Designing an antibody Fv against a thioredoxin family protein

The starting design is an antibody Fv that sits on a thioredoxin family protein from Bacillota, using loops from both its heavy chain (HC) and its light chain (LC).

Target sequence: MEELIMNNPISIVYFSGSTCGACDAIKEKILYIIKDYNEIKFLEINAIENKVLASRNDIFSLPILLLFINGKETLRFGRYFDILEFKNSINRYYNLIYK

Starting design: VH: EVQLVESGGGLVQPGGSLRLSCAASGFSLRYYDMSWVRQAPGKGLEWVSLIGISGNSTYYADSVKGRFTISRDNSKNTLYLQMNSLRAEDTAVYYCAREFEFLIEIYQGVWGQGTLVTVSS VL: DIQMTQSPSSLSASVGDRVTITCQASQDIDDYLNWYQQKPGKAPKLLIYDATGLLTGVPSRFSGSGSGTDFTFTISSLQPEDIATYYCQQDLIAPLTFGQGTKVEIK

Predicted starting complex, target first:
């Protein structure tokens, strides 16, 4: 997790779990949106298997998507999030960093 | 101790407005999806609204859409429901609820005790 | 919207009886179903999450089963303190709809 965040200007960390039915459907939507942004790195973390890391990042529900910009958590999206808001945020930061 | 306390209920005339507050203690509101749920006297539970963890992700039951606005102030650890154009059918006890989320070791549902809103002439 | 149909609307049983309540979703909700207990004049209390998961501190006589569209809530041996109204709720997608409720009384 830390290497990804520090070595990439835009990183997405997606916390999921084996007991989360909606996690796969949401993940597919996220991957579809970012497929055209080849500089964005994506890491999925199983929060059930990585409880200490989840707790350190204040992950109390699943799924949680963290958007890191230049090593800093900038946005956080929960299970009930607006797909258009996510798309617009990704586009804005990508353009600011990469044109 | 994890706690939610609603306030701001009362008697209001049809067409009036009211703002409900839900003060959270023992946890940080900003890490949870939050809901308002209401119960008319002698009736069942009706989900009213939800606000997501981030952005402007808000959701409303059709019965209140366009009239009610959910919001939160994370610095005050408080959830709000602005109710406009109130009608008799909005008469209910209004509960705030932390949406149930789980890590295996800390699964809890958290609800307030409710605040009564009466819409009557 | 996902509609939740709960049955029966009320029931009366003796202490020690097995009580069963059903809940049907209008579409597949996987295991995203909660069961709540509400005693008169009190806020609802979550008993079961994800169709089968029992919250800490909830007596083992309470259980849930099912997935997809058909769900069952069971009290294996009804106790006097179980007099309440019970609600199912889906939490897959907003609006997070409730069933109509089942009022449980002691004979």
């Amino acid at each position: 997790m830390e290497e990804l965040i520090m070595n990439n200007p835009i990183s997405i960390v997606y916390f999921s779990g084996s007991t989360c039915g909606a996690c796969d459907a949401i993940k597919e939507k996220i991957l579809y949106i970012i497929k055209d942004y080849n500089e964005i790195k994506f890491l999925e973390i199983n929060a059930i298997e990585n409880k200490v890391l989840a707790s350190r990042n204040d992950i109390f529900s699943l799924p949680i998507l963290l958007l890191f910009i230049n090593g800093k958590e900038t946005l956080r999206f929960g299970r009930y999030f607006d797909i258009l808001e996510f798309k617009n945020s990704i586009n804005r930061y990508y353009n600011l960093i990469y044109k | 101790e994890v706690q939610l306390v609603e306030s701001g209920g009362g008697l209001v005339q049809p067409g009036g407005s009211l703002r409900l507050s839900c003060a959270a203690s023992g946890f940080s509101l900003r890490y949870y999806d939050m809901s308002w749920v209401r119960q008319a006297p002698g009736k069942g539970l009706e989900w009213v609204s939800l606000i997501g963890i981030s952005g402007n992700s808000t959701y409303y039951a059709d019965s209140v859409k366009g009239r009610f606005t959910i919001s939160r102030d994370n610095s005050k650890n408080t959830l709000y429901l602005q109710m406009n154009s109130l009608r008799a059918e909005d008469t209910a006890v209004y509960y705030c609820a932390r949406e149930f989320e789980f890590l295996i070791e800390i699964y809890q549902g958290v609800w307030g005790q409710g605040t009564l809103v009466t819409v009557s002439s | 919207d996902i509609q939740m149909t709960q049955s029966p609307s009320s029931l009366s049983a003796s202490v020690g009886d097995r009580v069963t309540i059903t809940c049907q979703a209008s579409q597949d909700i996987d295991d995203y179903l909660n069961w709540y207990q509400q005693k008169p004049g009190k806020a609802p209390k979550l008993l079961i999450y994800d169709a089968t998961g029992l919250l800490t501190g909830v007596p083992s006589r309470f259980s849930g089963s099912g997935s997809g569209t058909d769900f069952t809530f069971t009290i294996s041996s009804l106790q006097p303190e179980d007099i309440a109204t019970y609600y199912c709720q889906q939490d897959l997608i907003a609006p997070l709809t409730f069933g109509q409720g089942t009022k449980v009384e002691i004979k």

Numbering runs sequentially along each chain, not by an antibody scheme. Binder residues are marked HC or LC, and unmarked residues are the target's. HC Asp33, HC Leu50, HC Tyr59 and LC Leu96 surround the target's Tyr80, while the backbone of LC Asp91 hydrogen-bonds to Arg79 and Tyr80. HC Tyr31, HC Tyr32 and HC Leu103 lie against Phe60.

All structures here are modelled, and each verdict on binding is a prediction from them, not a measurement. Every mutant is made from, and compared with, the template, meaning the best design so far.

1. Q: Is the binder weaker or stronger with HC S57Q and LC L96V? A: Weaker, by prediction. In the template, HC Ser57 hydrogen-bonds to Glu85 and the Asp82 backbone, and LC Leu96 rests against Tyr80. Glutamine may be too long for the serine's place, or valine too short to reach the ring, but the mutant cannot be placed reliably enough to tell. The template stands.

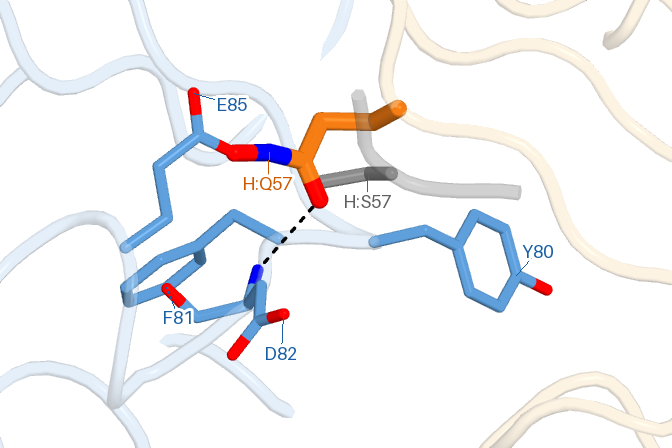
HC S57Q is shown with target Tyr80, Phe81, Asp82 and Glu85, the old side chain in gray, the new in orange and the target residues in blue. Dashes in these pictures mark polar contacts in a single prediction; the discussion ignores those that don't recur across predictions.

2. Q: How does the mutant with HC D33N and LC D91N compare with the template in affinity? A: It is predicted to match closely. HC Asn33 still touches Tyr80, and LC Asn91 keeps the backbone bonds while adding a hydrogen bond to Arg79. Elsewhere, HC Ser57 loses its bond to Asp82. Neither negative charge seems essential here, and neither edit is kept.

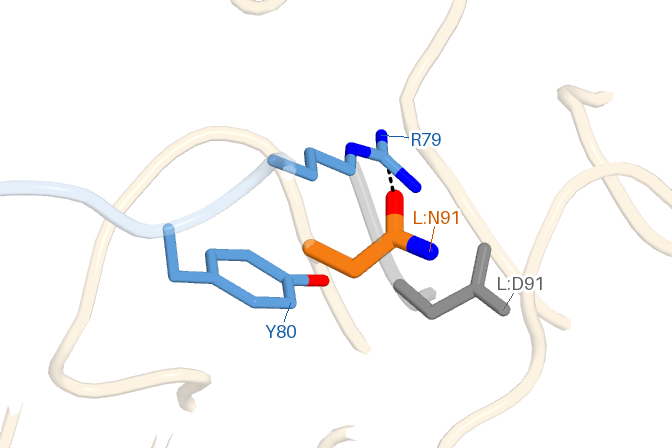
LC D91N is shown with target Arg79 and Tyr80.

3. Q: Which label fits HC S57H with LC D30Q: beneficial, detrimental or neutral? A: Detrimental to predicted binding. LC Asp30 has no stable contact to lose, so suspicion falls on replacing the small, hydrogen-bonding HC Ser57 with a ring. The mutant's placement is too uncertain to confirm this, and both edits are dropped.

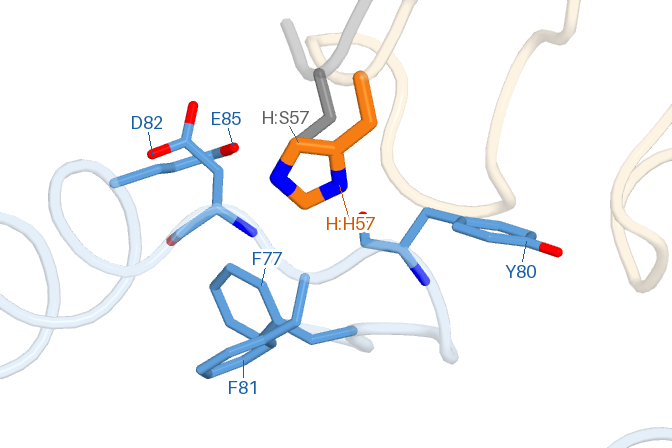
HC S57H is shown with target Phe77, Tyr80, Phe81, Asp82 and Glu85.

4. Q: Do HC Y32F and LC Y32D improve affinity? A: Yes, predicted affinity improves. HC Phe32 lies against Phe60 as the tyrosine does. LC Asp32 gives up tyrosine's backbone bonds to Gly21 and Ala22, and its packing there and on Arg79, for a salt bridge with Arg79. HC Tyr59 also gains a bond to the Tyr80 backbone. Pairing the arginine's positive charge plausibly helps, though neither edit is tested alone. This mutant becomes the template.

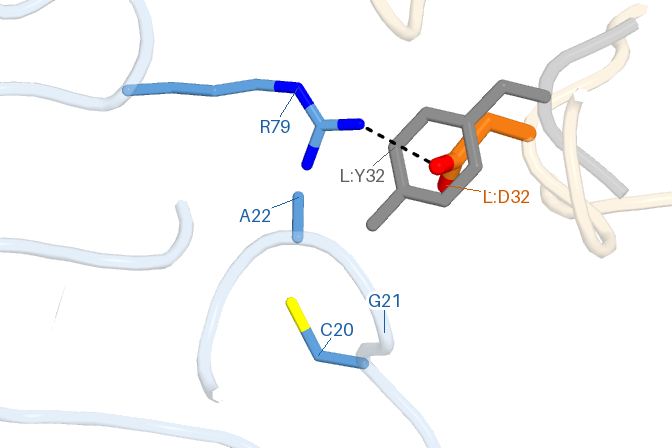
LC Y32D is shown with target Cys20, Gly21, Ala22 and Arg79.

5. Q: Weaker or stronger with HC S57R and HC Y59N? A: Weaker in the model. HC Ser57 only grazes the target in this template, whereas arginine lies along Tyr80, Phe81 and Asp82 and bonds to the Tyr80 backbone. HC Asn59, however, loses both the tyrosine's packing and its hydrogen bond at Tyr80. That loss may outweigh the new contacts. The template is unchanged.

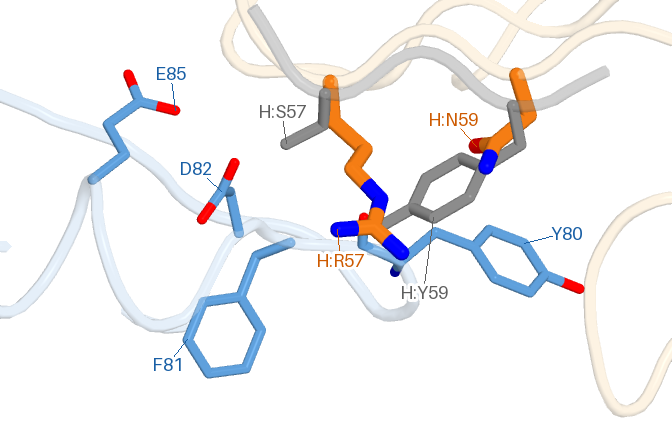
HC S57R and HC Y59N are shown with target Tyr80, Phe81, Asp82 and Glu85.

6. Q: How does HC D33E with HC I106R compare with the template? A: Its computed affinity is about the same. The longer HC Glu33 keeps touching Tyr80 and reaches the Arg79 and Tyr80 backbone with hydrogen bonds, but HC Tyr59 loses its own bond to Tyr80, perhaps an even trade. HC position 106 has no lasting contact with either side chain. Neither edit carries forward.

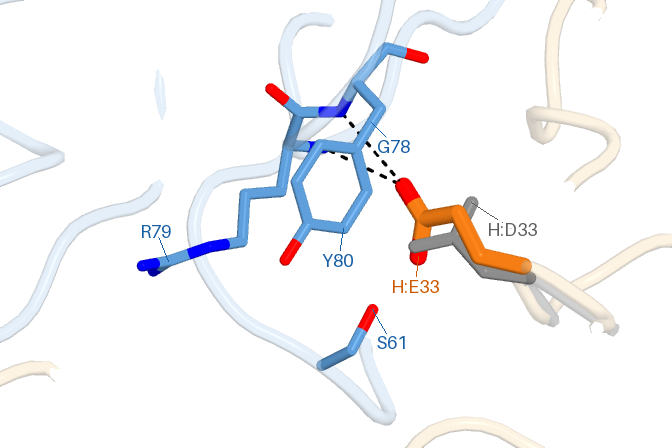
HC D33E is shown with target Ser61, Gly78, Arg79 and Tyr80.

7. Q: Are HC N56S, HC F100T and LC A94P together beneficial, detrimental or neutral? A: Beneficial, as modelled. All three original residues merely brush the target. HC Ser56 now hydrogen-bonds to Glu85, and LC Pro94 sets its nonpolar ring against Tyr80, while HC Thr100 gives up a faint contact with Ser61. The firmer contacts may explain the gain, but credit cannot be divided. All three edits enter the template.

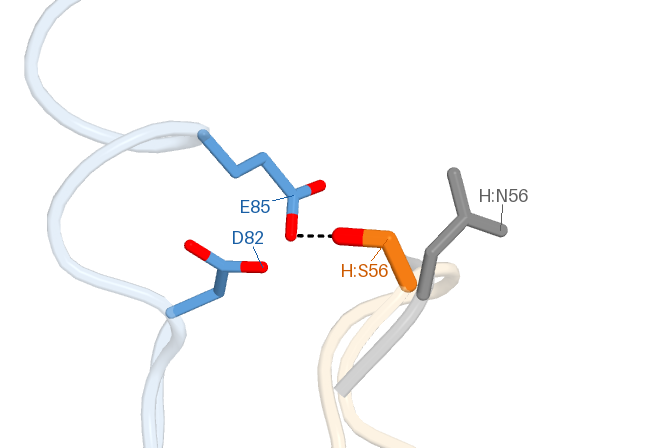
HC N56S is shown with target Asp82 and Glu85.

8. Q: Does affinity improve with HC L50Y and HC L103Q? A: No, predicted affinity drops. HC Tyr50 still meets Tyr80, and HC Gln103 exchanges contact with Lys51 for packing on Ile48 and a hydrogen bond to Thr19. Despite gains elsewhere, HC Asp33 loses Tyr80, and HC Phe102 loses Ala47 and Ile48. The larger ring may disturb the fit around Tyr80. Both edits are discarded.

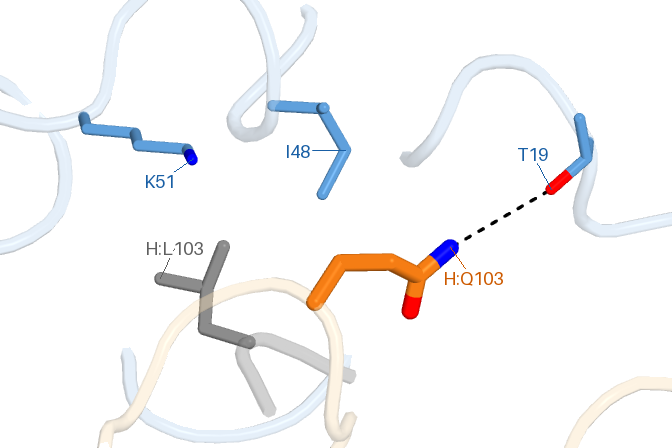
HC L103Q is shown with target Thr19, Ile48 and Lys51.

9. Q: Weaker or stronger with HC D33Y and LC P94L? A: Far weaker, by prediction. HC Tyr33 adds contact with Gly78 and bonds to the Arg79 and Tyr80 backbone, LC Leu94 still touches Tyr80, and HC Glu101 gains a salt bridge with Arg79. Yet HC Tyr59 no longer packs against Tyr80. Crowding is possible, though the contacts hardly explain so large a drop. The template stays.

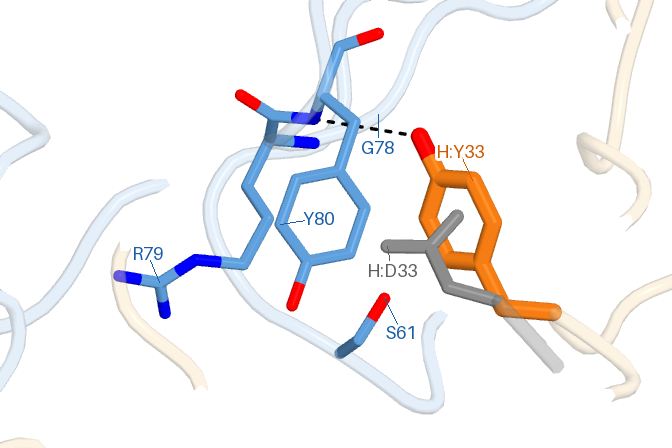
HC D33Y is shown with target Ser61, Gly78, Arg79 and Tyr80.

10. Q: How does the mutant with HC Y59A and HC L103R compare? A: Its predicted affinity falls short of the template's. HC Ala59 lacks the ring and hydroxyl that engage Tyr80, and HC Arg103 loses leucine's contact with Lys51, whose positive charge it shares. Either loss could matter, and each position also changes in an earlier unfavorable mutant. Neither edit is retained.

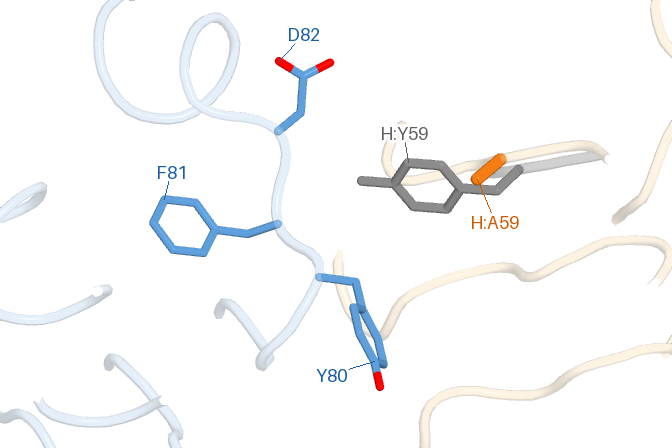
HC Y59A is shown with target Tyr80, Phe81 and Asp82.

11. Q: Beneficial, detrimental or neutral: HC Y31R with HC E101Y? A: Detrimental in the prediction. HC Tyr31 hydrogen-bonds to Asp58 and lies across Asp58, Phe60 and Arg76. Arginine makes a salt bridge with Asp58 but brings positive charge close to Arg76, and repulsion may offset the attraction. HC Tyr101 rests on Arg79, where glutamate only skims Phe60. The template holds.

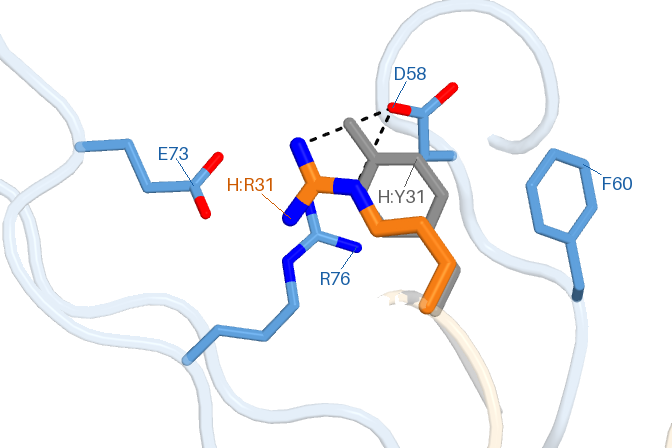
HC Y31R is shown with target Asp58, Phe60, Glu73 and Arg76.

12. Q: Do HC Y31F, HC S54G and LC P94D improve affinity? A: No, computed affinity drops. HC Phe31 keeps its packing but has no hydroxyl for Asp58. HC Gly54 loses serine's contact with Phe77 and bond to Glu85, and the charged LC Asp94 scarcely reaches Tyr80. Although new HC bonds form, LC Asp32 loses its salt bridge, and LC Asp91 and LC Leu96 lose contacts with Tyr80, suggesting a loosened light chain. No edit is kept.

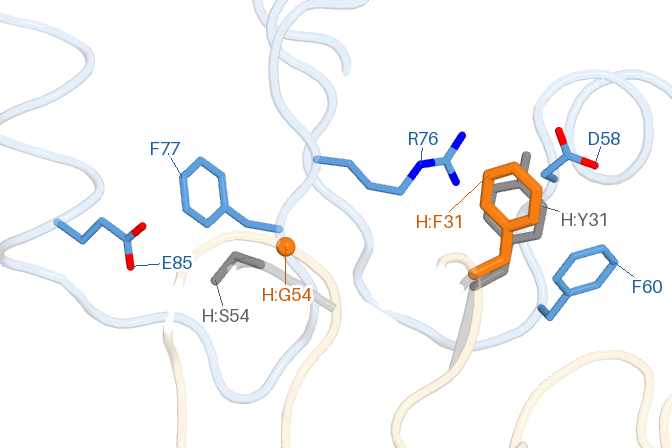
HC Y31F and HC S54G are shown with target Asp58, Phe60, Arg76, Phe77 and Glu85.

13. Q: Weaker or stronger with HC F32I, HC I53M and HC S57V? A: Much weaker, as modelled. HC Ile32 nearly loses Phe60, while HC Met53 extends beyond Arg76 to Ile64 and Gly78, and HC Val57 meets Phe81. The hydrogen bonds from HC Tyr31 to Asp58 and HC Tyr59 to Tyr80 disappear. Extra nonpolar contact seems a poor substitute for aromatic packing and these bonds. The template remains.

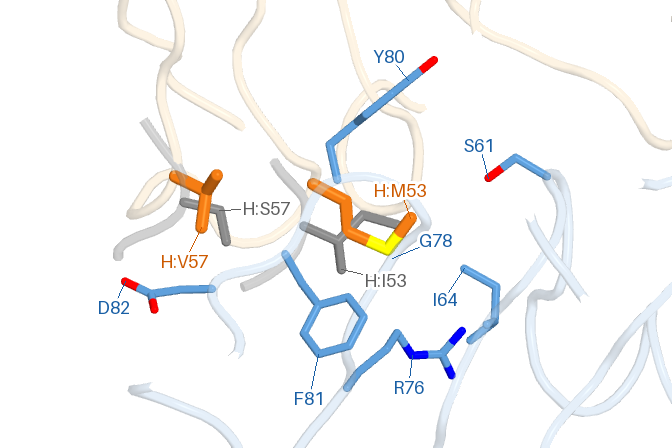
HC I53M and HC S57V are shown with target Ile64, Arg76, Gly78, Tyr80 and Phe81.

14. Q: How do HC S57M, LC D91I and LC P94Y together compare with the template? A: Predicted affinity falls far short. HC Met57 gains packing on Tyr80 and Phe81, but LC Ile91 loses aspartate's backbone bonds and its salt bridge to Arg79, and LC Tyr94 loses Tyr80. The binder shifts, with HC Asp33 and HC Leu50 also leaving Tyr80. The site probably cannot accommodate this much bulk. All three edits are dropped.

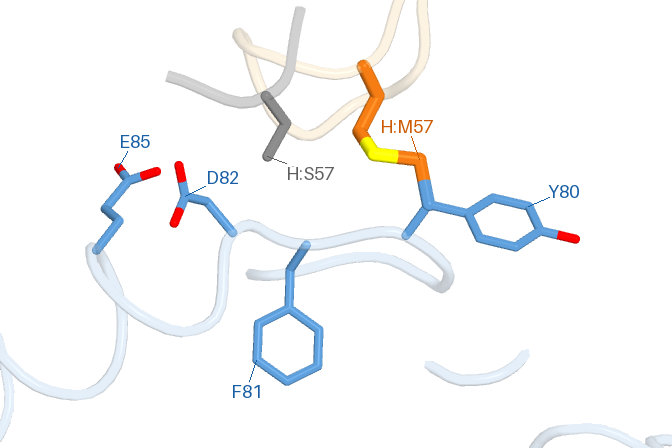
HC S57M is shown with target Tyr80, Phe81, Asp82 and Glu85.

15. Q: Is HC G55P with HC F102G beneficial, detrimental or neutral? A: Beneficial to predicted binding. HC Pro55 presses against Glu85, which glycine only grazes. HC Gly102 surrenders the ring's contacts with Ala47, Ile48, Phe60, Ser61 and Leu62, but bonds backbone to backbone with Leu62. Removing the ring may let the loop approach more closely, though the edits are not separated. HC Ser56 adds a backbone bond to Glu85, while LC Asp91 loses its backbone bond to Arg79. Both edits are kept.

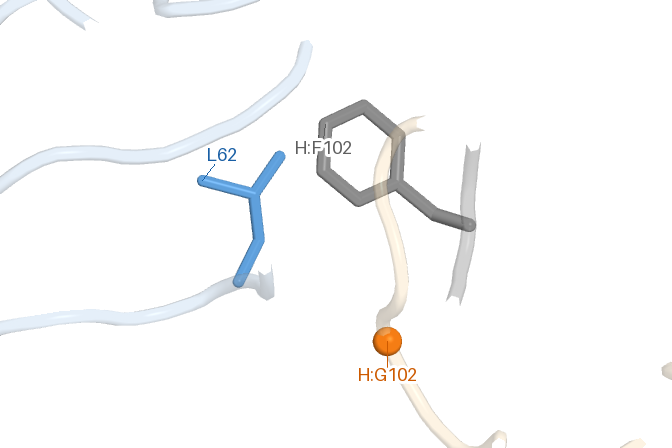
HC F102G is shown with target Leu62, with the old binder laid onto the new pose.

Mutant 15 is the best design overall, with a confidently modelled interface and far better predicted binding than the start. It carries HC Y32F, G55P, N56S, F100T and F102G, plus LC Y32D and A94P.

Final design: VH: EVQLVESGGGLVQPGGSLRLSCAASGFSLRYFDMSWVRQAPGKGLEWVSLIGISPSSTYYADSVKGRFTISRDNSKNTLYLQMNSLRAEDTAVYYCARETEGLIEIYQGVWGQGTLVTVSS VL: DIQMTQSPSSLSASVGDRVTITCQASQDIDDDLNWYQQKPGKAPKLLIYDATGLLTGVPSRFSGSGSGTDFTFTISSLQPEDIATYYCQQDLIPPLTFGQGTKVEIK

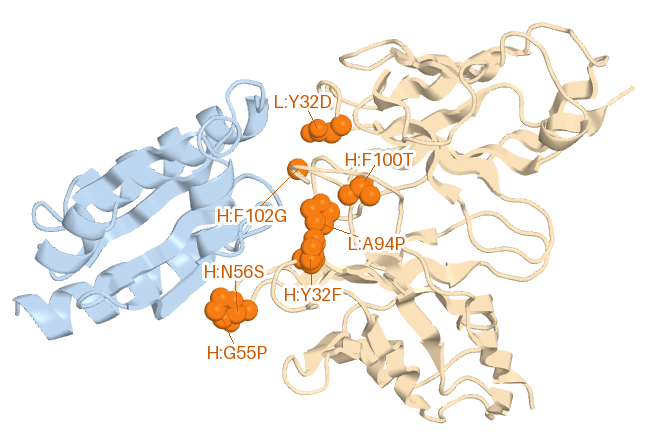
The whole final complex is shown with the target pale blue, the binder pale orange and the side chains that differ from the start as orange spheres.

Because every mutant combines edits, what this target wants at any single position is an inference. The predictions favor a snug enclosure for Tyr80: tyrosine at HC 59, leucines at HC 50 and LC 96, proline at LC 94, and a modest polar side chain at HC 33. Beside it, they favor acidic partners for Arg79, namely LC Asp32 and HC Glu101, with the backbone of LC 91 and LC 92 bonding to Tyr80 and Arg79.

Around Phe60, they favor aromatic rings at HC 31 and HC 32, with HC Tyr31 keeping its hydroxyl for Asp58. HC Gly102 and HC Ile104 supply backbone bonds to Leu62 and Phe60. From Phe77 to Glu85, compact residues fare best: serines at HC 54, 56 and 57, and proline at HC 55.

The predictions argue against enlarging HC Ser57, removing the HC Tyr59 ring, crowding Tyr80 with bulky side chains, or placing positive charge beside Arg76.